Designing a small binder for a thiol:disulfide interchange protein

An exposed phenylalanine stands out on one strand of this target, a thiol:disulfide interchange protein from Pseudomonadota. The starting binder, 69 residues long, lays a strand alongside it and rests a helix against its ring. All structures and all effects on binding described here are computed by a model that predicts the complex, and none is measured.

Target sequence: MKKIAAALAFAAMSIAAHASPETDSVMATLKIKYPNTNFTSVEATPIPGIYELTMGKNIAYTDKEGHYFLFGSMYDMEKRQDLTASKREAANKIDVSKLPIQDAIVRVKGKGTRKLYLFSDPDCPYCKQLEAQAFPQLDDVTIYTFMFPLDSLHPQASAKSESIWCLPAAQRAAAWDKLVTQNVPAPAAKCDNPIKRIAALGDGLGVRGTPTLFSADGRILPGAADAARIDAWLNGAK

Starting binder: MLEVRVNDNFVFELLPLRDGGILFVFFRFEVDPDDLSSSESIESLYDRFEEIRREYPEEYEELFERASR

Folding the sequences together gives this model.
């Protein structure tokens, strides 16, 4: 009949094998002592009694009671690599699988196997430069353009962007190209469109200006770059 | 332990790790939670000390060069 208590204990032990009661206790202590700091993780380090913590945009080190703090960087001397900066960069990657590609203008160049997610304002000079000078030299990329007009800087940009969206989906990429490279707007139109959703999306992702590029693995490239830089970056270069 | 004195109040340090890496310690300090105002946080201390650290780029470079030898 029912002797299931031993099986539940093994399942609990398996879950606990991937958690650390000590780091959980350190996190709890830190949150009590320092309620104005947003601690998001605590990990052990190779130095016994020193814990790596994540707070806001930064990484720091502390003891188990949160009495002493070390601000610094952990370094791999063989590779001459700042591991703390690398962890910070990895933690700041976005999950591109959650981007609403149905709200993007899609452009395929060549085989389109690499993916580029772009936030762009049609009246931004750097966005125009990117489209006119860098993108023609790229190949084998699918470009998802989220129209992100900066109304405070460019009062006409929202209306131009909305008018592009009002075109049939198959025409939007060509119309966008004409707008940003030739200053030829689509005919003025009103329709249900994603411009406000994209504004909220960009704000939530930390997009602070245009152009802003995201790679398939969620890395960010803020600002315009030449084709050689973008090509290398799409292939994994930092 | 390698260290470089920055001024009367601060010393940059290196702590060797078991796996052959190094933890560069720009600031080591004790925090009493009761001494923090309601608007202060560990993040605000980080930002303040980063401003101080940036005043001493030569000491940072010296410590990095010594660690690389």

Every swap is made in the binder. Each trial is compared with the baseline, the best design up to that point.

Trial 1. What happens with p.Leu17Ile + p.Phe24Thr? Binder Leu17 leans on target Ile47, while Phe24, in the strand facing the target, only grazes Ser73. Result: Predicted binding is far weaker, and both swaps are dropped. The model cannot place the variant reliably. Both new side chains branch next to the backbone, which may disturb local packing, but either could be responsible.

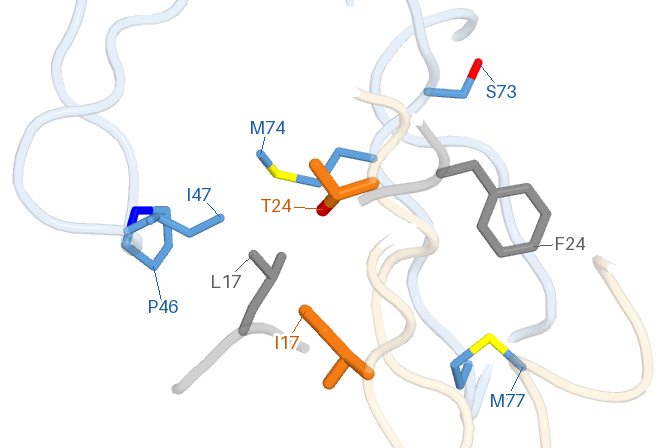
The swaps p.Leu17Ile + p.Phe24Thr, overlaid on the baseline pose near target Ile47 and Ser73, with old side chains gray, new ones orange and target residues blue. Dashes in these pictures mark polar contacts in a single prediction; the text follows the consensus of the predictions, so the two can differ.

Trial 2. How does p.Phe24Leu + p.Glu40Leu fare? Phe24 brushes target Ser73, and the binder's loop residue Glu40 just reaches target Asn36. Result: This is a much poorer predicted binder, with no dependable pose, so the baseline stays. Such faint contacts do not explain the loss. Trading a loop charge for a greasy side chain could be costly, though that swap is not tested alone.

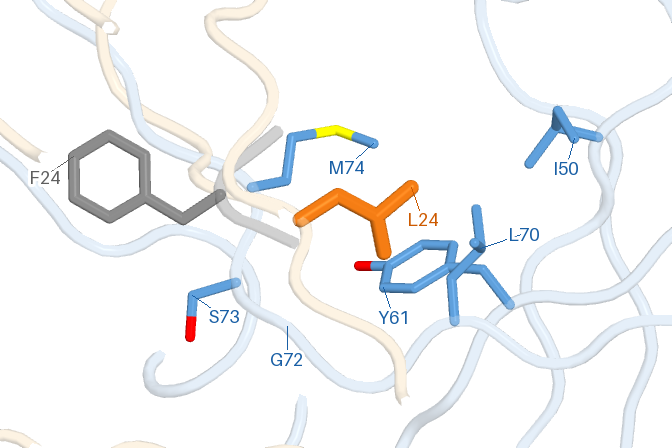
The swap p.Phe24Leu, overlaid on the baseline pose near target Tyr61, Ser73 and Met74.

Trial 3. What does p.Phe29Met + p.Val31Phe do? Binder Phe29 lies against target Phe69 and Phe71, and Val31 against Tyr34 and Phe69. Their backbones hydrogen-bond to target Phe69 and His67, respectively. Result: The variant is far less likely to bind, by the model, and is discarded. Its position is uncertain. Flexible methionine may replace a flat ring poorly, or the new phenylalanine may overfill the space valine occupied.

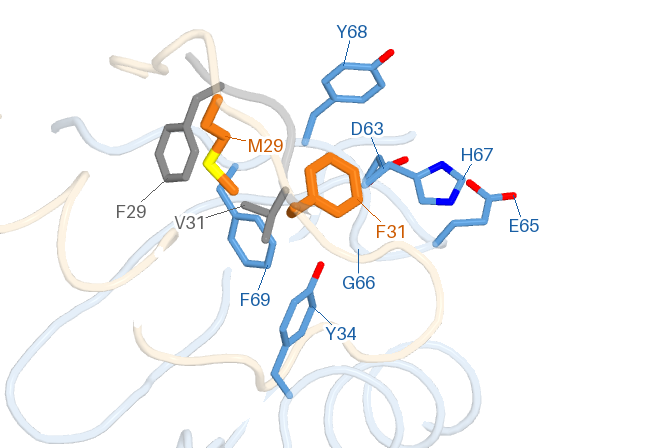
The swaps p.Phe29Met + p.Val31Phe, overlaid on the baseline pose near target Tyr34, His67 and Phe69.

Trial 4. What about p.Tyr46Phe + p.Phe49Leu, in the binder's first helix? Both old rings touch target Phe71, and Tyr46 also meets Met55 and Asn58. Result: Predicted binding is weaker, and neither swap is kept. No trustworthy pose emerges. The pair removes a hydroxyl and an aromatic ring, and either loss might loosen the helix's fit around Phe71.

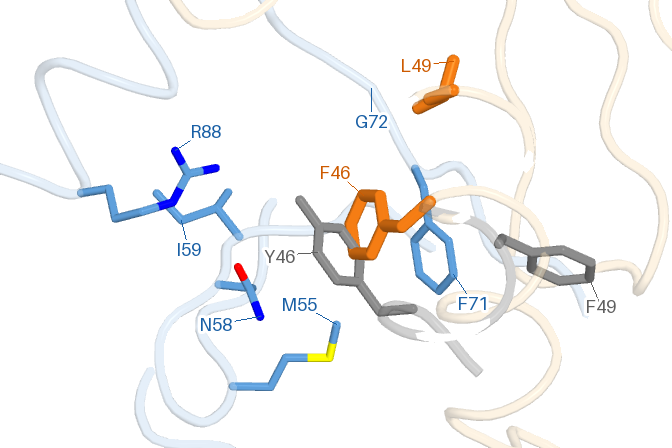
The swaps p.Tyr46Phe + p.Phe49Leu, overlaid on the baseline pose near target Met55, Asn58 and Phe71.

Trial 5. What follows from p.Phe24Ala alone? The binder gives up a large ring that makes only glancing contact with target Ser73. Result: The variant is a better predicted binder and becomes the baseline. Ala24 lightly touches Ser73 and Met74, while binder Ile22 gains contact with target Ile47, and Phe26 with Met74. Perhaps the ring kept its neighbours from settling. The earlier threonine and leucine also removed it, but each came with a second swap that clouds the comparison.

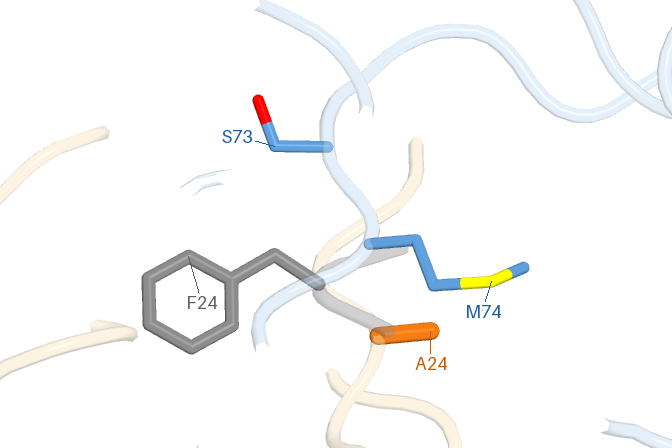
The swap p.Phe24Ala beside target Ser73 and Met74.

Trial 6. How does the model respond to p.Arg28Ile + p.Asp35His? Binder Arg28 rests on target Tyr68 and Leu70, whereas Asp35, in a loop, has no lasting target contact. Result: Predicted binding is stronger, and both swaps join the baseline. Ile28 touches the same two residues, and His35 stays clear of the target. Isoleucine favors strands and plausibly suits this nonpolar patch better than a charged side chain, but the histidine may also contribute.

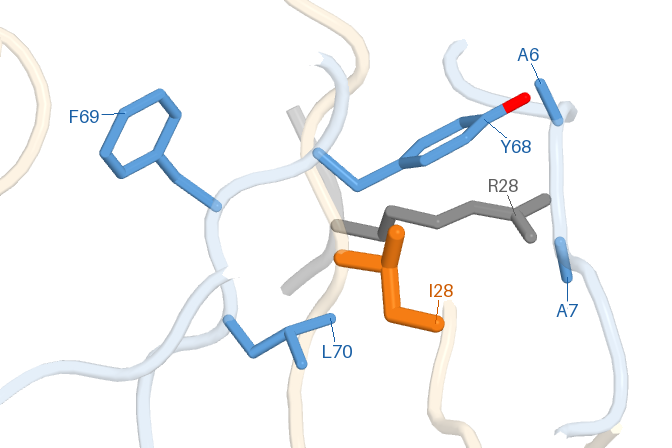
The swap p.Arg28Ile near target Tyr68 and Leu70, with the old binder overlaid on the new pose.

Trial 7. What is the effect of p.Phe26Trp? In the baseline, binder Phe26 nestles among target Ile50, Tyr61, Leu70 and Gly72. Result: The swap is predicted to be harmful and is not kept. Trp26 retains Tyr61 and Leu70 but exchanges Ile50 and Gly72 for Phe71 and Met74. Binder Ala24 loses Met74, although Ile28 picks up target Ile4 and Phe29 picks up Phe69. The larger ring seems to sit differently, displacing useful packing.

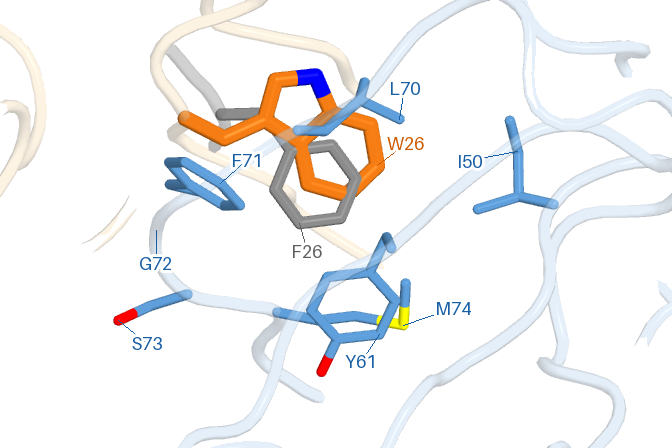
The swap p.Phe26Trp among target Ile50, Tyr61, Leu70 and Met74, with the old binder overlaid on the new pose.

Trial 8. Where does p.Leu15Asp + p.Val31Asn lead? Binder Leu15, on the second strand, makes no regular target contact. Val31 sits against target Tyr34 and Phe69 and shares a backbone hydrogen bond with His67. Result: The model finds this variant much less likely to bind and gives it no reliable pose, so it is set aside. Polar asparagine may suit the aromatic surroundings poorly, and aspartate, a weak strand former, could unsettle the binder's fold.

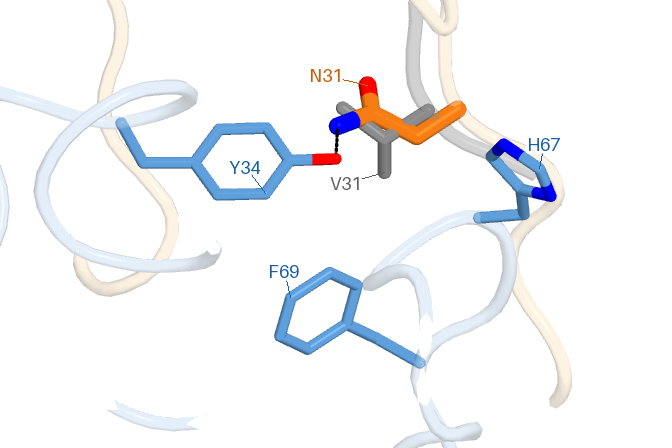
The swap p.Val31Asn near target Tyr34, His67 and Phe69.

Trial 9. What comes of p.Asn9Ser + p.Pro33Glu + p.Glu43Lys? Binder Asn9 has no consistent target partner, Pro33 touches target Lys33 and Tyr34, and Glu43 touches Thr37 and Met55. Result: Predicted binding is far weaker, and the baseline is unchanged. The model settles on no clear placement. Losing proline may relax the loop beside Tyr34, but the charge reversal at 43 or the swap at 9 could also matter.

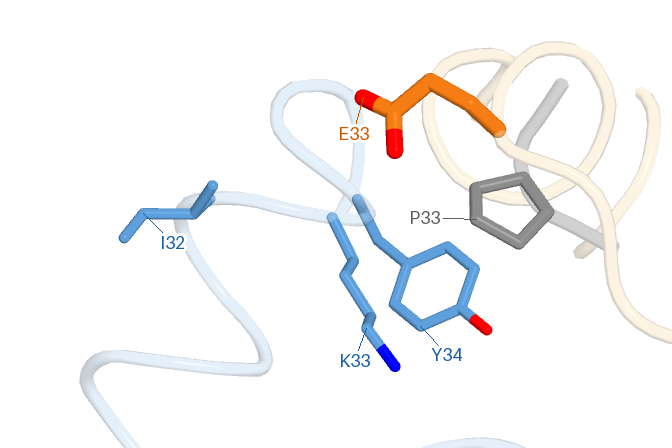
The swap p.Pro33Glu, overlaid on the baseline pose near target Lys33 and Tyr34.

Trial 10. What does p.Phe27Ile change? Binder Phe27 meets the target through a backbone hydrogen bond with Phe71. Result: The swap is predicted to be harmless but brings no clear gain, so it is not adopted. Ile27 keeps the bond. Binder Phe26, Phe49 and Tyr60 gain contacts with target Phe71, Gly72 and Ser73, respectively, while Ser41 loses Thr37. Since the bond uses main-chain atoms, another hydrophobic strand former can apparently serve here.

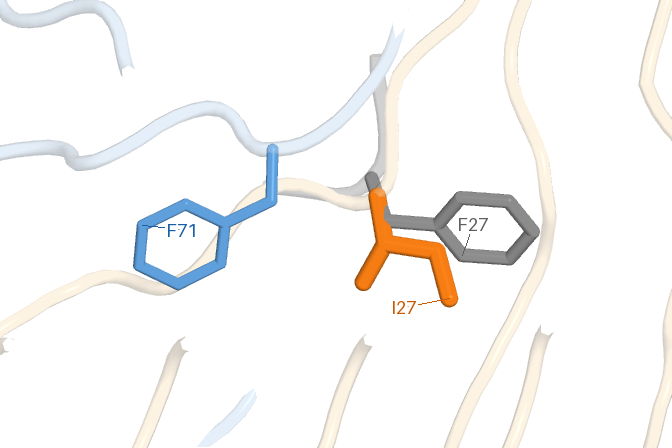
The swap p.Phe27Ile opposite target Phe71.

Trial 11. How about p.Asp19Thr + p.Leu23Tyr? Binder Asp19 skims the target loop of Pro46, Ile47 and Pro48. Leu23 pairs its backbone with target Tyr75 and leans on Met77. Result: The variant is a far poorer predicted binder and is dropped. Thr19 grazes only the two prolines, Tyr23 keeps leucine's contacts, and binder Ala24 loses target Met74. These modest shifts do not readily account for so large a decline.

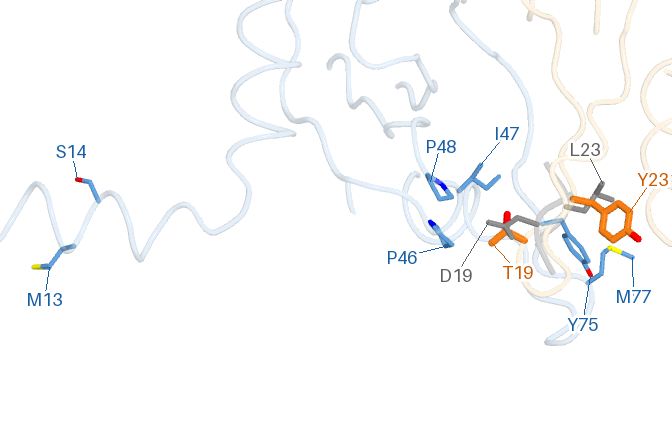
The swaps p.Asp19Thr + p.Leu23Tyr near target Pro46, Pro48, Tyr75 and Met77.

Trial 12. What happens with p.Asp19Ile + p.Val25Thr + p.Phe26Tyr? Binder Asp19 lightly contacts target residues 46 to 48, and Val25 forms a backbone hydrogen bond with Ser73. Phe26 lies among target Ile50, Tyr61, Leu70 and Gly72. Result: Predicted binding is much weaker, with no convincing pose, and all three swaps are discarded. Two of them add hydroxyls to a hydrophobic stretch of strand, which could be costly if these are buried without partners. Ile19 cannot be excluded as a cause.

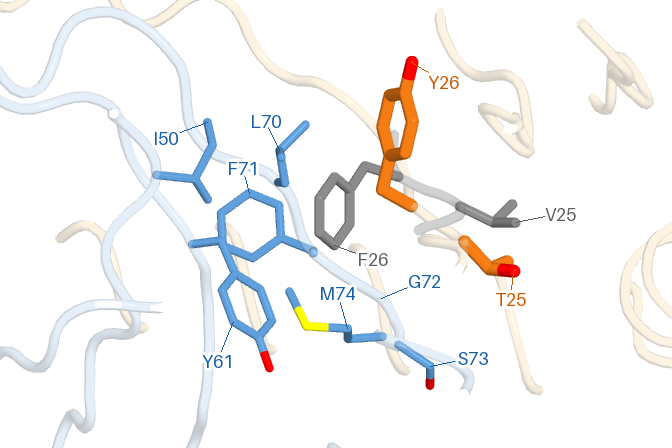
The swaps p.Val25Thr + p.Phe26Tyr near target Ile50, Tyr61, Leu70 and Ser73.

Trial 13. What does p.Val25Tyr do by itself? The link from binder Val25 to the target is its backbone hydrogen bond with Ser73. Result: This single swap is predicted to be very harmful, and valine stays. The model no longer docks the binder with any certainty. Tyrosine could make the same backbone bond, so the likely trouble is its side chain, which may crowd the binder's core or the strand pairing.

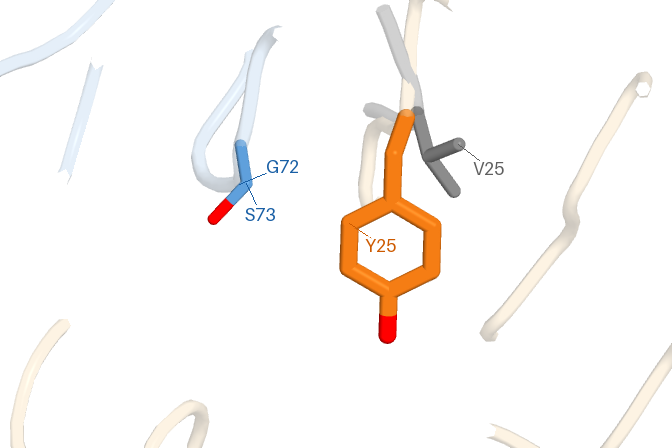
The swap p.Val25Tyr near target Gly72 and Ser73.

Trial 14. How does p.Glu30Asp + p.Glu43Gln turn out? Binder Glu30 lies along target Tyr68, and Glu43, in the first helix, contacts Thr37 and Met55. Result: The pair makes a poorer predicted binder and is not carried forward. Asp30 keeps Tyr68 and adds target Lys2, while Gln43 trades its packing for a hydrogen bond to Asn58. An exposed hydrogen bond may not repay the lost packing, and aspartate suits a strand less well than glutamate.

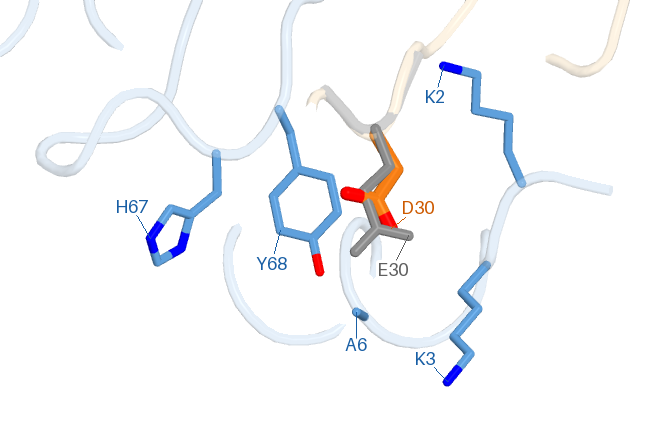
The swap p.Glu30Asp near target Lys2 and Tyr68.

Trial 15. What is the outcome of p.Ile22Leu + p.Glu30Asp + p.Ile42Ala? Binder Ile22 touches target Pro46, Ile47, Met74 and Asp76, and Glu30 touches Tyr68. Ile42 sits among target Tyr34, Thr37, Met55 and Phe69, with its backbone hydrogen-bonded to Thr37. Result: Binding is far less likely, by the model, and the baseline holds. No firm pose is found. Alanine probably leaves a hollow where Ile42 sat, though the other two swaps may share the blame.

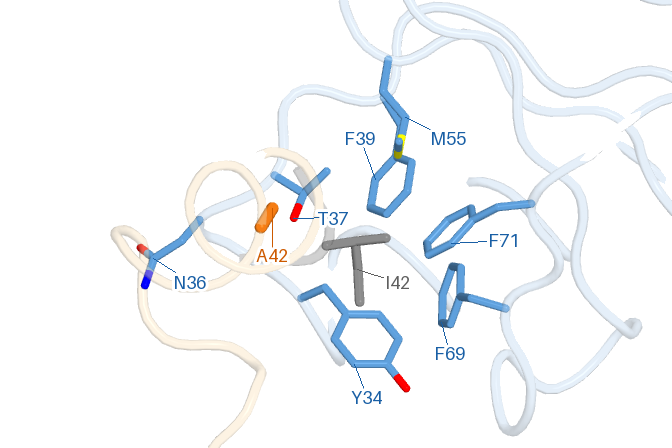
The swap p.Ile42Ala, overlaid on the baseline pose near target Tyr34, Thr37, Met55 and Phe69.

Trial 16. What follows from p.Asp19Tyr + p.Ala24Leu + p.Phe49Tyr? Binder Asp19 only brushes target residues 46 to 48, Ala24 touches Met74, and Phe49 touches Phe71. Result: Predicted binding is stronger, and all three swaps enter the baseline. Tyr19 settles on target Ile47 and Pro48, Leu24 reaches Tyr61 as well as Met74, and Tyr49 adds Gly72. Binder Phe12, Phe29 and Tyr60 gain contacts with target Phe71, Phe69 and the Ser73 backbone, respectively. Meanwhile Phe26 lets go of Tyr61 and Gly72, and Leu45 of Phe71. Fuller coverage of nonpolar surface may explain the gain, though no single swap can be credited. Leu24 also appeared in trial 2, so that loss probably involved p.Glu40Leu or the different surrounding sequence.

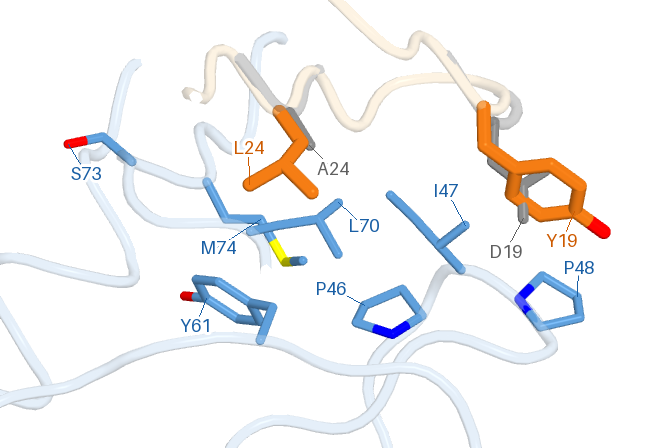
The swaps p.Asp19Tyr + p.Ala24Leu near target Ile47, Pro48, Tyr61 and Met74.

Trial 17. What does p.Arg18Lys + p.Gly21Asn bring? Binder Arg18 has no persistent target contact, and the loop residue Gly21 makes a backbone hydrogen bond with target Met77. Result: Predicted binding is about the same, so the baseline is retained. Lys18 remains unengaged. Asn21 keeps the backbone bond and both touches and hydrogen-bonds to target Glu78, while binder Leu45 regains Phe71. A polar contact at the rim may add little because water competes for it.

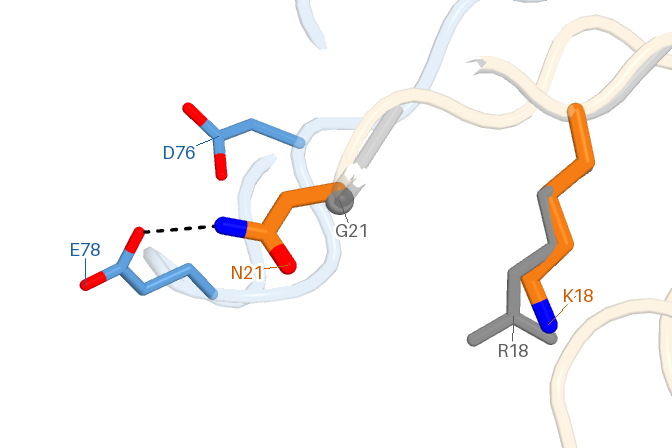
The swaps p.Arg18Lys + p.Gly21Asn near target Asp76 and Glu78, with the old binder overlaid on the new pose.

Trial 18. And what of p.Ser68Leu? Binder Ser68, at the end of the second helix, touches target Met77. Result: The swap is predicted to be harmless, with no clear benefit, and is left out. Leu68 contacts target Tyr75 as well as Met77, and binder Arg18 also reaches Met77. Extra packing at a helix tip may be too loosely held to matter.

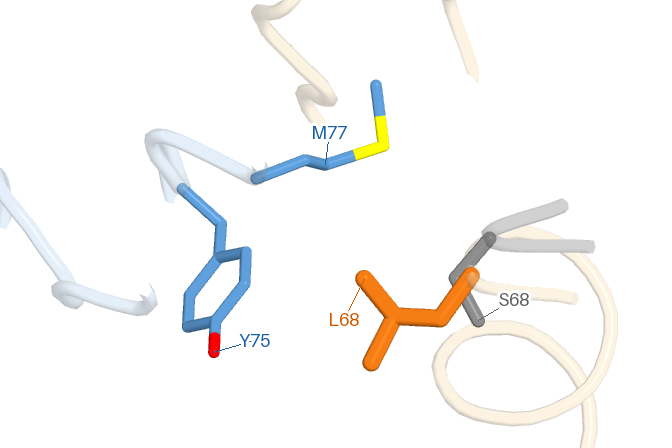
The swap p.Ser68Leu beside target Tyr75 and Met77.

The best design overall comes from trial 16 and differs from the start by p.Asp19Tyr + p.Phe24Leu + p.Arg28Ile + p.Asp35His + p.Phe49Tyr. It is a far better predicted binder than the starting design, and the model is confident of its interface.

Final binder: MLEVRVNDNFVFELLPLRYGGILLVFFIFEVDPDHLSSSESIESLYDRYEEIRREYPEEYEELFERASR

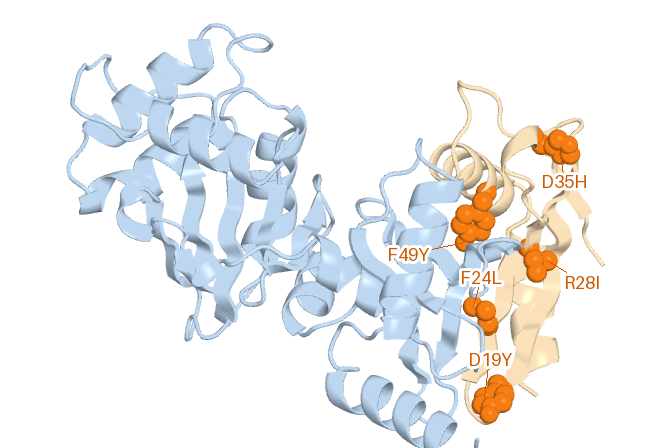
The whole final complex, with the target pale blue, the binder pale orange and the side chains that differ from the start as orange spheres.

What does this target want from a binder? The predictions favor a strand that extends its sheet, with binder residues 21, 23, 25, 27, 29 and 31 pairing through their backbones with target Met77, Tyr75, Ser73, Phe71, Phe69 and His67. Side chains still matter along this strand: position 27 accepts phenylalanine or isoleucine, but position 25 does much better with valine than with tyrosine.

Beside that pairing, the predictions favor well-fitted nonpolar side chains. Binder Tyr19 and Ile22 cover the target loop around Ile47, leucine or alanine at 24 faces Met74, and Phe26 and Ile28 lie over Leu70. Binder Phe29, Val31, Pro33 and Ile42 cover the aromatic patch of target Tyr34, Phe69 and Phe71, while Phe12, Tyr46 and Tyr49 add rings around Phe71. Tyr46 also hydrogen-bonds to target Arg88.

The clearest things to avoid, each tested alone, are the bulky Tyr25 and Trp26 and the original Phe24. Combined swaps also suggest caution over shrinking Ile42, making positions 25, 26 or 31 polar, or replacing Pro33. Added contacts at the rim, at binder positions 21 and 68, bring no clear predicted gain.